User: The target is the FAD-binding FR-type domain of nitrate reductase [NADH] from Volvox carteri: RQKVKLPLIERIELNRNTRIFRFGLPSPQHRIGLPVGKHVFTYATINGENVMRAYTPISGDEELGRLDMLIKVYFANEHPAFPDGGKMSQHFESLRIGDTVEFKGPLGHFVYD
The starting template is an antibody Fv, with VH and VL each numbered sequentially: VH: EVQLVESGGGLVQPGGSLRLSCAASGFEFPFVELHWVRQAPGKGLEWVAGIRVFRGRTYYADSVKGRFTISADTSKNTAYLQMNSLRAEDTAVYYCARLLWIIEEEEDYWGQGTLVTVSS VL: DIQMTQSPSSLSASVGDRVTITCRASQDIDEDLAWYQQKPGKAPKLLISWDNQPSSGVPSRFSGSGSGTDFTLTISSLQPEDFATYYCQQAYSNTATFGQGTKVEIK

Predicted structure:
Amino acid sequence: RQKVKLPLIERIELNRNTRIFRFGLPSPQHRIGLPVGKHVFTYATINGENVMRAYTPISGDEELGRLDMLIKVYFANEHPAFPDGGKMSQHFESLRIGDTVEFKGPLGHFVYD
Amino acid sequence: EVQLVESGGGLVQPGGSLRLSCAASGFEFPFVELHWVRQAPGKGLEWVAGIRVFRGRTYYADSVKGRFTISADTSKNTAYLQMNSLRAEDTAVYYCARLLWIIEEEEDYWGQGTLVTVSS
Amino acid sequence: DIQMTQSPSSLSASVGDRVTITCRASQDIDEDLAWYQQKPGKAPKLLISWDNQPSSGVPSRFSGSGSGTDFTLTISSLQPEDFATYYCQQAYSNTATFGQGTKVEIK
Repeated sequence: RQKVKLPLIERIELNRNTRIFRFGLPSPQHRIGLPVGKHVFTYATINGENVMRAYTPISGDEELGRLDMLIKVYFANEHPAFPDGGKMSQHFESLRIGDTVEFKGPLGHFVYD
Repeated sequence: EVQLVESGGGLVQPGGSLRLSCAASGFEFPFVELHWVRQAPGKGLEWVAGIRVFRGRTYYADSVKGRFTISADTSKNTAYLQMNSLRAEDTAVYYCARLLWIIEEEEDYWGQGTLVTVSS
Repeated sequence: DIQMTQSPSSLSASVGDRVTITCRASQDIDEDLAWYQQKPGKAPKLLISWDNQPSSGVPSRFSGSGSGTDFTLTISSLQPEDFATYYCQQAYSNTATFGQGTKVEIK
């Protein structure tokens, strides 16, 4: 229902193409309000195009104040079937600390205390 | 290359037990959801159980809750379905599946299935 | 569990026909619906995720639409390889329920 802009607050490199992107909730006391195992939708404008992708966070309600996203980055020219790579995953890779991504939970319920 | 290989199916009497295995390769095993989906002969798909491997969280269809247990062993990249108190209606081909909705070239992956027959 | 009801249970069609299959959820599931194709003796294959997102390699004649409780899979011009059984599946809850299937047969 409602989209929420959340800032990237940390990124953790697990290997050459897999990261945890940690986003901050509006308050360190907030919960994501997402049923366990449920996905969120992510939105970005990439090269003038509106792009939406669904991801399942690896964090849950028990991790207050943050939303952790495990993302495999699909770089250009690594897979013959995907010469341009992944639009959203490369957008995540390009983020700097403080840059925002828009998120939407199911039926608009996302982020509450 | 992603592969899921089921094993452990067979003939078993009502009330008996069987343990299915799903050996996985080609992806980050701890960070996915794996599911067991069954199909009785000539019938449609029925979701049975799922596990979020990273957190060890498990979910079950009402028809199997209390009788079946899904688990995963990350050291072996293998998920399991322990089936107890088996009934004739549990007869089906059991698929192990990675039912990830597509995120930029990630696709669903299904094993070939393993047949479980529950019969006297 | 969320119940998923497909309609019709089967249909007969000719190559070139436009085919529509519907799926109704027992509660609002937002856009959290997938469509699968299954041919005899094979495991199912994902066609459409998140209501209207085609899987890799899926021909453009397949499209999905809907939201909330009512969803539709459309095959704009049926091809010989499309004769199969189609299933919807909700991903809204932690229990990933399937519809009962729609068999598409050659006329």
Structures and binding effects alike are computed, read from how a structure prediction model rates each interface, and none is measured. In the first round, should F31T/E105T/E106N, in CDR-H1 and CDR-H3 of VH, be considered a gain-of-binding variant?

Reply: No, predicted binding is neutral, so the template stays. VH Phe31 lies against target Leu70, and Thr31 still does. Glu105 touches target Phe82; Thr105 reaches Tyr74 too. Glu106 hydrogen-bonds target Tyr74, whereas Asn106 makes no lasting contact. VL Asp30 and Glu31 also lose their salt bridges to target Lys104. New nonpolar contact between VH Phe54 and target Leu70 may offset this.

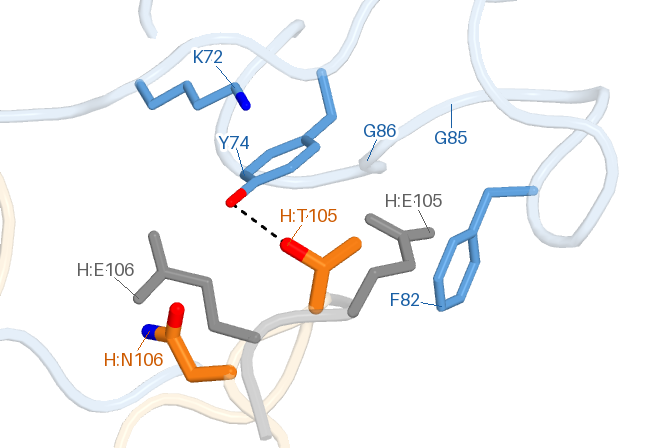
VH E105T/E106N near target Lys72, Tyr74 and Phe82, with old side chains gray, new ones orange and target residues blue. Dashes in these pictures mark polar contacts in a single prediction; the text counts only contacts that most of the models share.

User: Does VH I103P (CDR-H3) with VL A91N/Y92E (CDR-L3) leave binding unchanged?

Reply: Yes, it is predicted to be unchanged, and the template stays. VH Ile103 touches target Tyr55; Pro103 does not. At VL 91, a backbone hydrogen bond shifts from target Lys38 to His39. VL Tyr92 lies against target Lys38, Pro106 and Leu107, while Glu92 gives that up for a salt bridge with Lys38. That charge pair may make up for the lost contact.

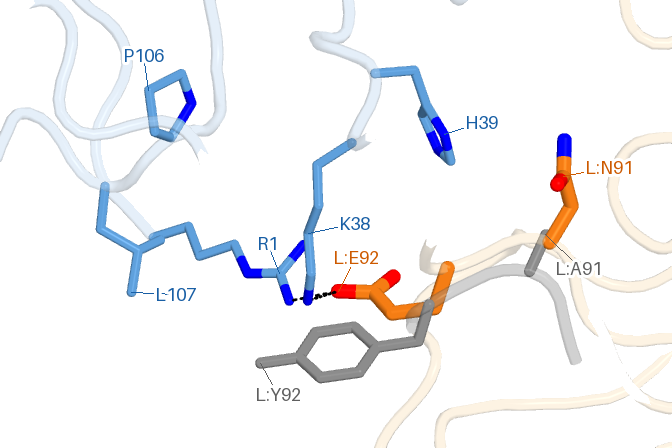
VL Y92E/A91N near target Arg1, Lys38, His39, Pro106 and Leu107.

User: Would VH R55T/I102S (CDR-H2 and CDR-H3) with VL N94T (CDR-L3) be preferred over the template?

Reply: Yes, it is predicted to bind better, and all three mutations enter the template. VH Arg55 pairs with target Glu62 and Glu63 and hydrogen-bonds the backbone of Ile58; Thr55 keeps only contact with Ile58. Ser102 grazes target Ala54, where Ile102 touches nothing. VL Asn94 loses its hydrogen bond to the backbone of target Val36, but Thr94 sits against Gly37 and Lys38. VH Phe54 now also reaches target Leu14 and Ile20, and this added nonpolar contact may outweigh the lost charge pairs. No single mutation can take the credit.

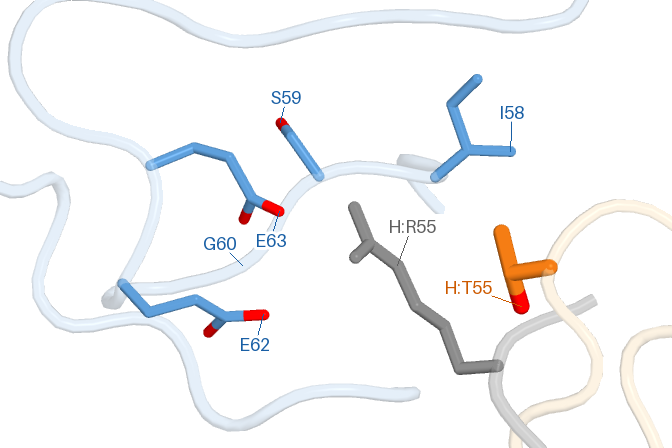
VH R55T near target Ile58, Glu62 and Glu63.

User: How would VH T55L (CDR-H2) with VL D30N/T94Q (CDR-L1 and CDR-L3) change the interaction?

Reply: It is predicted to weaken it severely, so the template stays. In the template, VH Thr55 touches target Ile58, VL Asp30 forms salt bridges with Arg1 and Lys104, and VL Thr94 rests on Gly37 and Lys38. With the mutations, the model cannot place the antibody reliably, leaving no new contacts to interpret. Asn30 lacks the charge for those salt bridges, which may contribute, but the three changes are not separated.

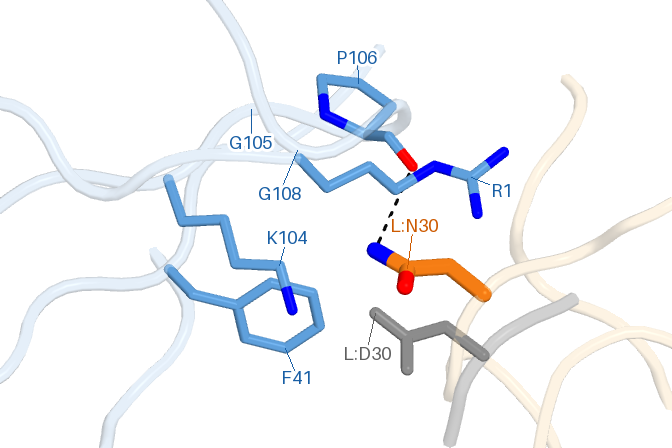
VL D30N near target Arg1, Phe41, Lys104 and Pro106.

User: Should VH R52Q (CDR-H2) with VL D32Y/Y92E (CDR-L1 and CDR-L3) be considered a gain-of-binding variant?

Reply: Yes, it is predicted to gain binding, and the trio joins the template. VH Arg52 only grazes the target; Gln52 hydrogen-bonds the backbone of Pro57 and touches Ile58. VL Asp32 hydrogen-bonds target His39, while Tyr32 bonds to Tyr43 and lies against Phe41 and Met52. VL Tyr92 gives up contact with target Pro106, and Glu92 gains a salt bridge with Arg1. That opposite-charge pair may help, though Y92E came with no predicted gain in its earlier combination.

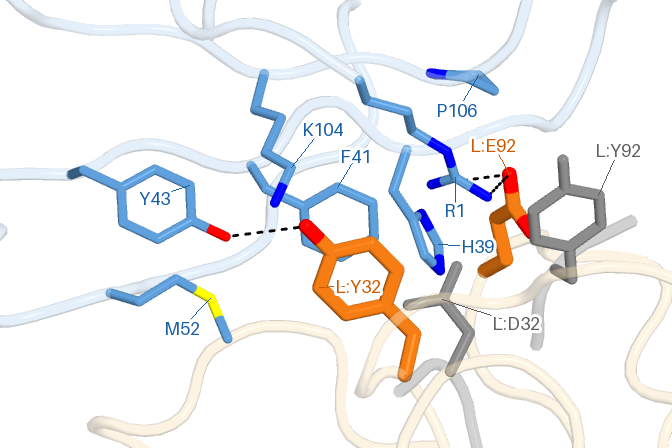
VL Y92E/D32Y near target Arg1, His39, Phe41, Tyr43 and Met52.

User: Does VH F54I/W101Y (CDR-H2 and CDR-H3) with VL A91M (CDR-L3) leave binding unchanged?

Reply: Yes, the prediction is no real change, and the template stays. VH Phe54 spans target Leu14, Ile20, Ile58 and Leu70; Ile54 keeps only Leu70. Trp101 touches target His39, and Tyr101 adds Ala54. VL residue 91 makes only faint contact either way. A new salt bridge from VH Glu106 to target Lys72 may compensate for the smaller side chain at 54.

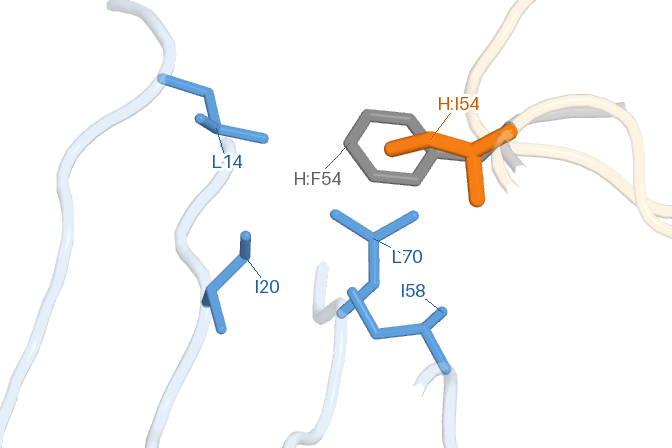
VH F54I near target Leu14, Ile20, Ile58 and Leu70.

User: Would VH R57S/W101P/E104Q, in CDR-H2 and CDR-H3, be preferred over the template?

Reply: No, the template is predicted to bind better and stays. VH Arg57 forms a salt bridge with target Glu62 and hydrogen-bonds the backbone of Ile58; Ser57 does neither. Pro101 keeps Trp101's contact with target His39. Glu104 pairs with target Arg53 and hydrogen-bonds the backbone of Lys87, but Gln104 has no steady contact. Losing charge at 57 and 104 probably matters, though the shares are unknown.

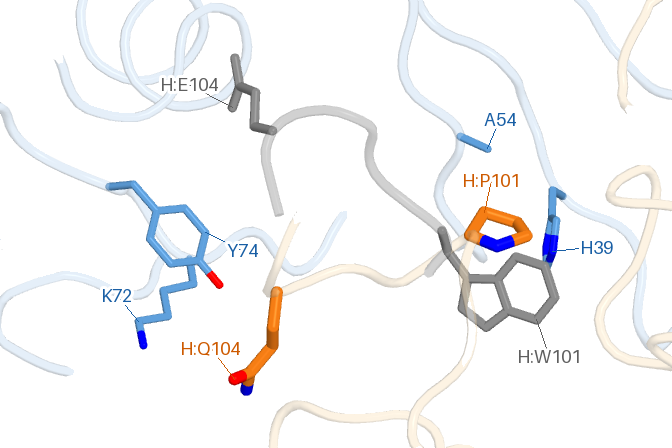
VH E104Q/W101P near target His39, Ala54, Lys72 and Tyr74, with the old binder laid onto the new pose.

User: How would VH Y59H/W101T/S102F, in CDR-H2 and CDR-H3, change the interaction?

Reply: It is predicted to weaken it, so the template stays. VH Tyr59 lies against target Val36 and Gly37; His59 keeps only Gly37. Trp101's contact with target His39 disappears with Thr101. Ser102 lightly touches target Arg53, Ala54 and Tyr55, while Phe102 settles on Ala54 alone. The smaller side chains at 59 and 101 may simply cover less of the target.

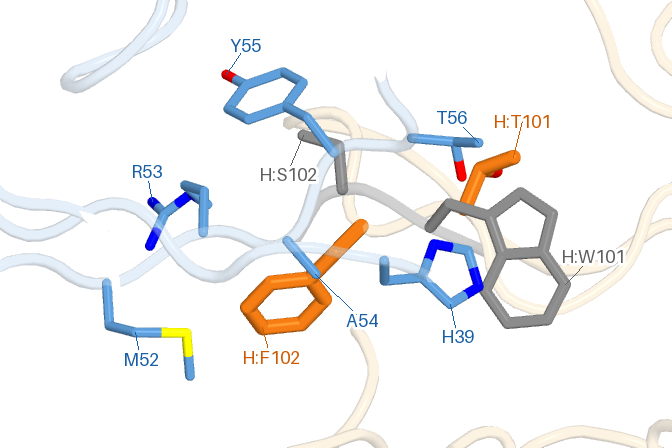
VH S102F/W101T near target His39, Arg53, Ala54, Tyr55 and Thr56.

User: Should VL D28G/S93T, in CDR-L1 and CDR-L3, be considered a gain-of-binding variant?

Reply: No, predicted binding is neutral, and the template stays. VL Asp28 makes a backbone hydrogen bond to target Arg1 that Gly28 lacks. Thr93 stays against target Lys38, as Ser93 does. VL Asp30 regains a salt bridge with target Arg1, which may balance the loss.

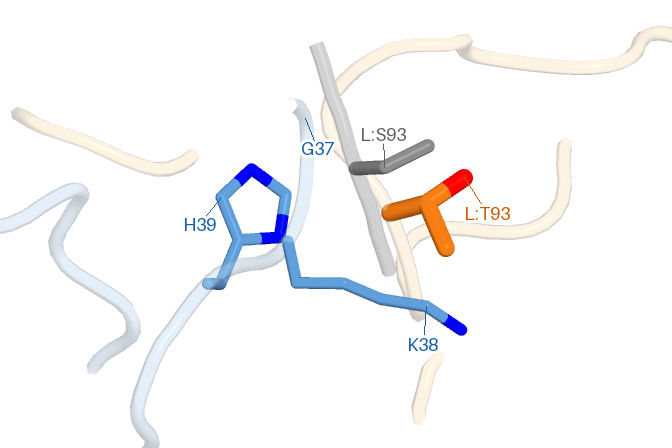
VL S93T near target Gly37, Lys38 and His39.

User: Does VH L99E/W101L/I103P, all in CDR-H3, leave binding unchanged?

Reply: No, binding is predicted to go up, and all three mutations enter the template. VH Leu99 touches nothing, while Glu99 hydrogen-bonds target His39. Trp101 leaves His39, and Leu101 meets target Thr56, including a hydrogen bond between backbones. Residue 103 makes only slight contact before and after. Glu99 may help by putting a polar group where nonpolar Leu finds no partner, but the three are not separated.

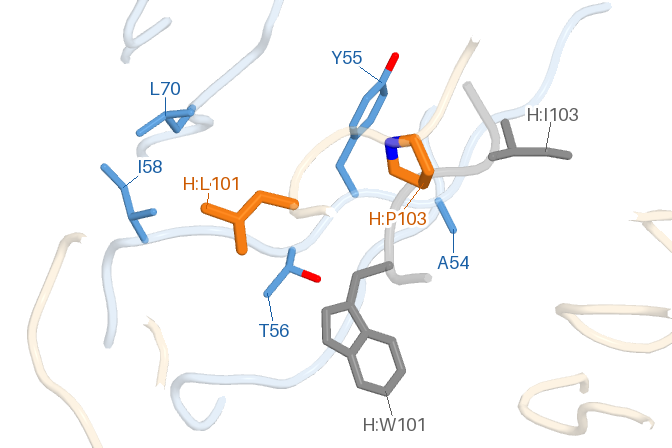
VH W101L/I103P near target Ala54, Tyr55, Thr56, Ile58 and Leu70, with the old binder laid onto the new pose.

User: Would VH E104Q (CDR-H3) with VL W50S/T94Q (CDR-L2 and CDR-L3) be preferred over the template?

Reply: No, the template is predicted to bind better and stays. VH Glu104 pairs with target Arg53 and hydrogen-bonds Lys87, Met88 and Ser89; Gln104 keeps only contact with Tyr74. VL Trp50 covers target His39, Phe41 and Ala54, but Ser50 reaches only Phe41. VL Thr94 grazes target Lys38, while Gln94 moves to Pro35. Lost charge at VH 104 and lost size at VL 50 are both plausible causes.

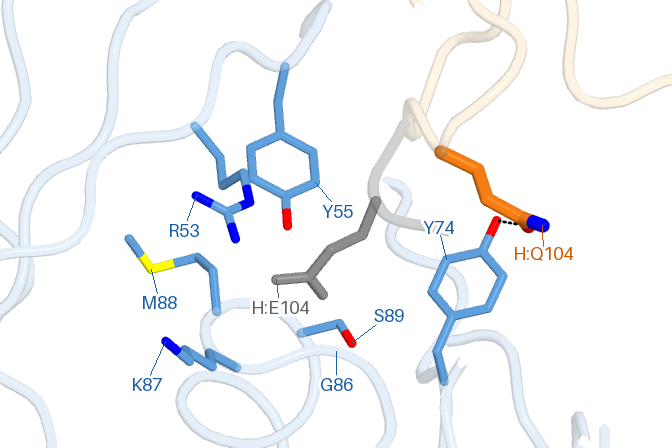
VH E104Q near target Arg53, Tyr74, Lys87, Met88 and Ser89.

User: How would VH E99L/L101A (CDR-H3) with VL D30E (CDR-L1) change the interaction?

Reply: It is predicted to weaken it, so the template stays. Returning VH 99 to Leu removes the hydrogen bond to target His39. Ala101 loses Leu101's contacts with target Thr56, perhaps because it is too small. VL Glu30 keeps Asp30's salt bridge with target Arg1 and adds one with Lys104, so missing charge there does not explain the result.

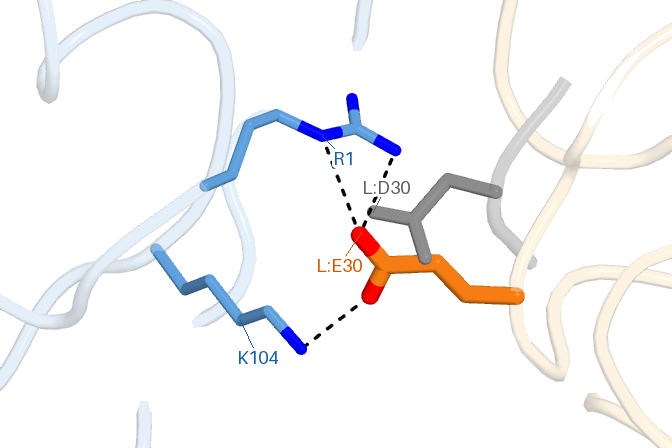
VL D30E near target Arg1 and Lys104.

User: Should VH F31L (CDR-H1) with VL Y32R (CDR-L1) be considered a gain-of-binding variant?

Reply: Yes, it is predicted to gain binding, and both mutations enter the template. VH Phe31 touches target Leu14, Thr18 and Leu70; Leu31 touches Leu70 and Lys72. VL Tyr32 and Arg32 both hydrogen-bond the backbone of target His39 and lie against Phe41 and Pro106. Arg32 adds a hydrogen bond to the backbone of Lys104, which may offset its awkward closeness to like-charged Arg1. The contacts do not fully explain the gain.

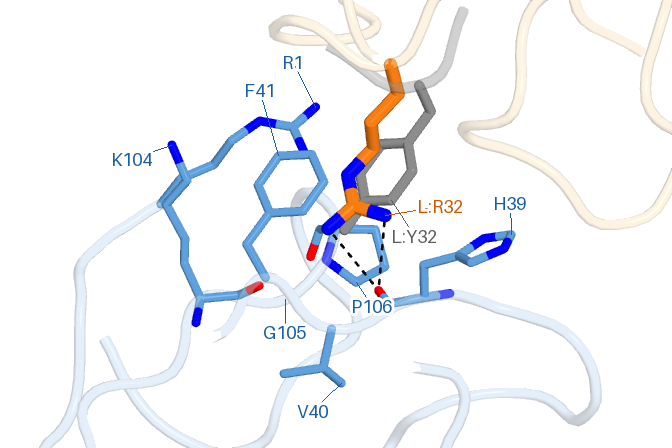
VL Y32R near target Arg1, His39, Phe41, Lys104 and Pro106.

User: Does VH Q52A (CDR-H2) with VL I29V/T94I (CDR-L1 and CDR-L3) leave binding unchanged?

Reply: No, binding is predicted to go down, and the template stays. VH Gln52 hydrogen-bonds the backbone of target Pro57 and touches Ile58; Ala52, small and nonpolar, does neither, a likely contributor. VL Ile29's faint touch on target Arg1 vanishes with Val29. VL Thr94 grazes target Pro35, Val36 and Lys38, whereas Ile94 rests on Pro35 alone.

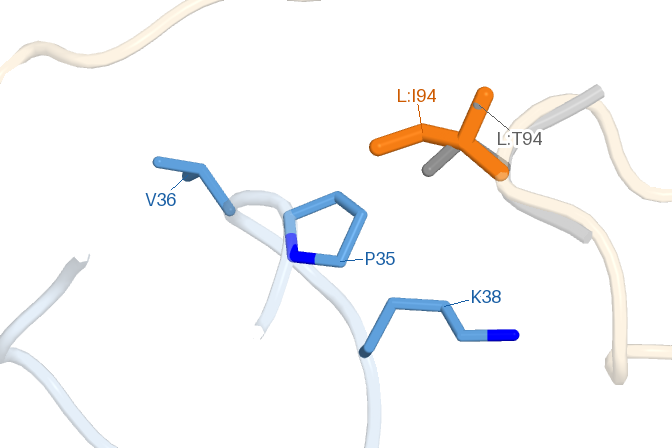
VL T94I near target Pro35, Val36 and Lys38.

User: Would VH E33K/F54K (CDR-H1 and CDR-H2) with VL E31Y (CDR-L1) be preferred over the template?

Reply: No, the template is predicted to bind better and stays. VH Lys33 gains hydrogen bonds to target Thr56 and the backbone of Gly37, where Glu33 makes only faint contact. Lys54, however, loses Phe54's contacts with target Leu14 and Ile58, and VL Tyr31 loses Glu31's salt bridge with Lys104. Those losses may outweigh the gain at 33.

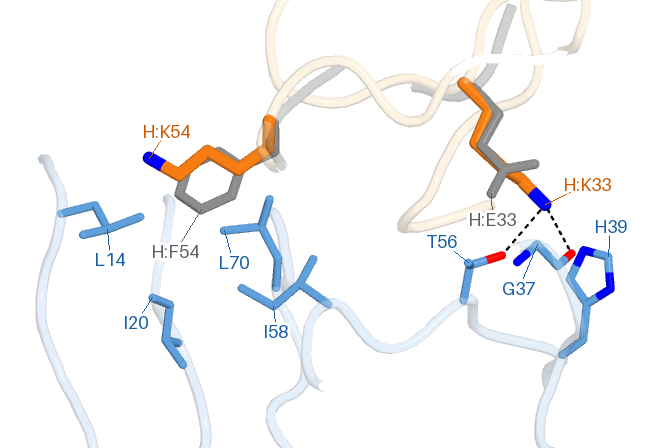
VH F54K/E33K near target Leu14, Gly37, Thr56, Ile58 and Leu70.

User: Which design is the overall best, and how does it compare with the start?

Reply: It is the template completed by F31L/Y32R, predicted to bind far better than the start. It carries VH F31L/R52Q/R55T/L99E/W101L/I102S/I103P and VL D32R/Y92E/N94T.
The final design, VH and VL: VH: EVQLVESGGGLVQPGGSLRLSCAASGFEFPLVELHWVRQAPGKGLEWVAGIQVFTGRTYYADSVKGRFTISADTSKNTAYLQMNSLRAEDTAVYYCARELLSPEEEEDYWGQGTLVTVSS VL: DIQMTQSPSSLSASVGDRVTITCRASQDIDERLAWYQQKPGKAPKLLISWDNQPSSGVPSRFSGSGSGTDFTLTISSLQPEDFATYYCQQAESTTATFGQGTKVEIK

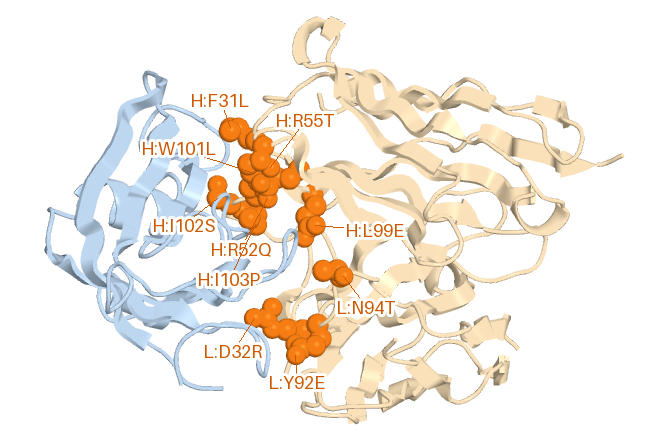
The whole final complex, with the target pale blue, the binder pale orange and the side chains that differ from the start as orange spheres.

User: What does this target want from a binder?

Reply: The predictions favor nonpolar VH side chains over target Leu14, Ile58 and Leu70. Phe54 spans all three; Ile there holds even in combination, while Lys appears in a weaker one. Leu31 suits the edge of this patch, and Tyr59 covers target Val36 and Gly37. Nearby, Gln52 and Thr55 serve better than the Ala and Leu tried, though always alongside other changes.

In CDR-H3, Glu104 looks central: it pairs with target Arg53 and hydrogen-bonds residues 87 to 89. Both combinations with Gln there weaken predicted binding. Glu99 and Leu101 also look favorable, meeting target His39 and Thr56.

On VL, acids suit the basic target residues Arg1 and Lys104: Asp30, Glu31 and Glu92. Charge alone is not enough, since Glu30 keeps its salt bridges in a weaker combination. Arg32 is an exception whose benefit remains partly unexplained. Trp50 offers broad contact that Ser cannot, and Thr94 is safer than Gln or Ile.

The predictions advise against neutralizing Glu104 or Asp30, shrinking Trp50 or Leu101, or putting a charge at VH 54. Most of these changes were tested in groups, so each is a lead to test alone, not a settled rule.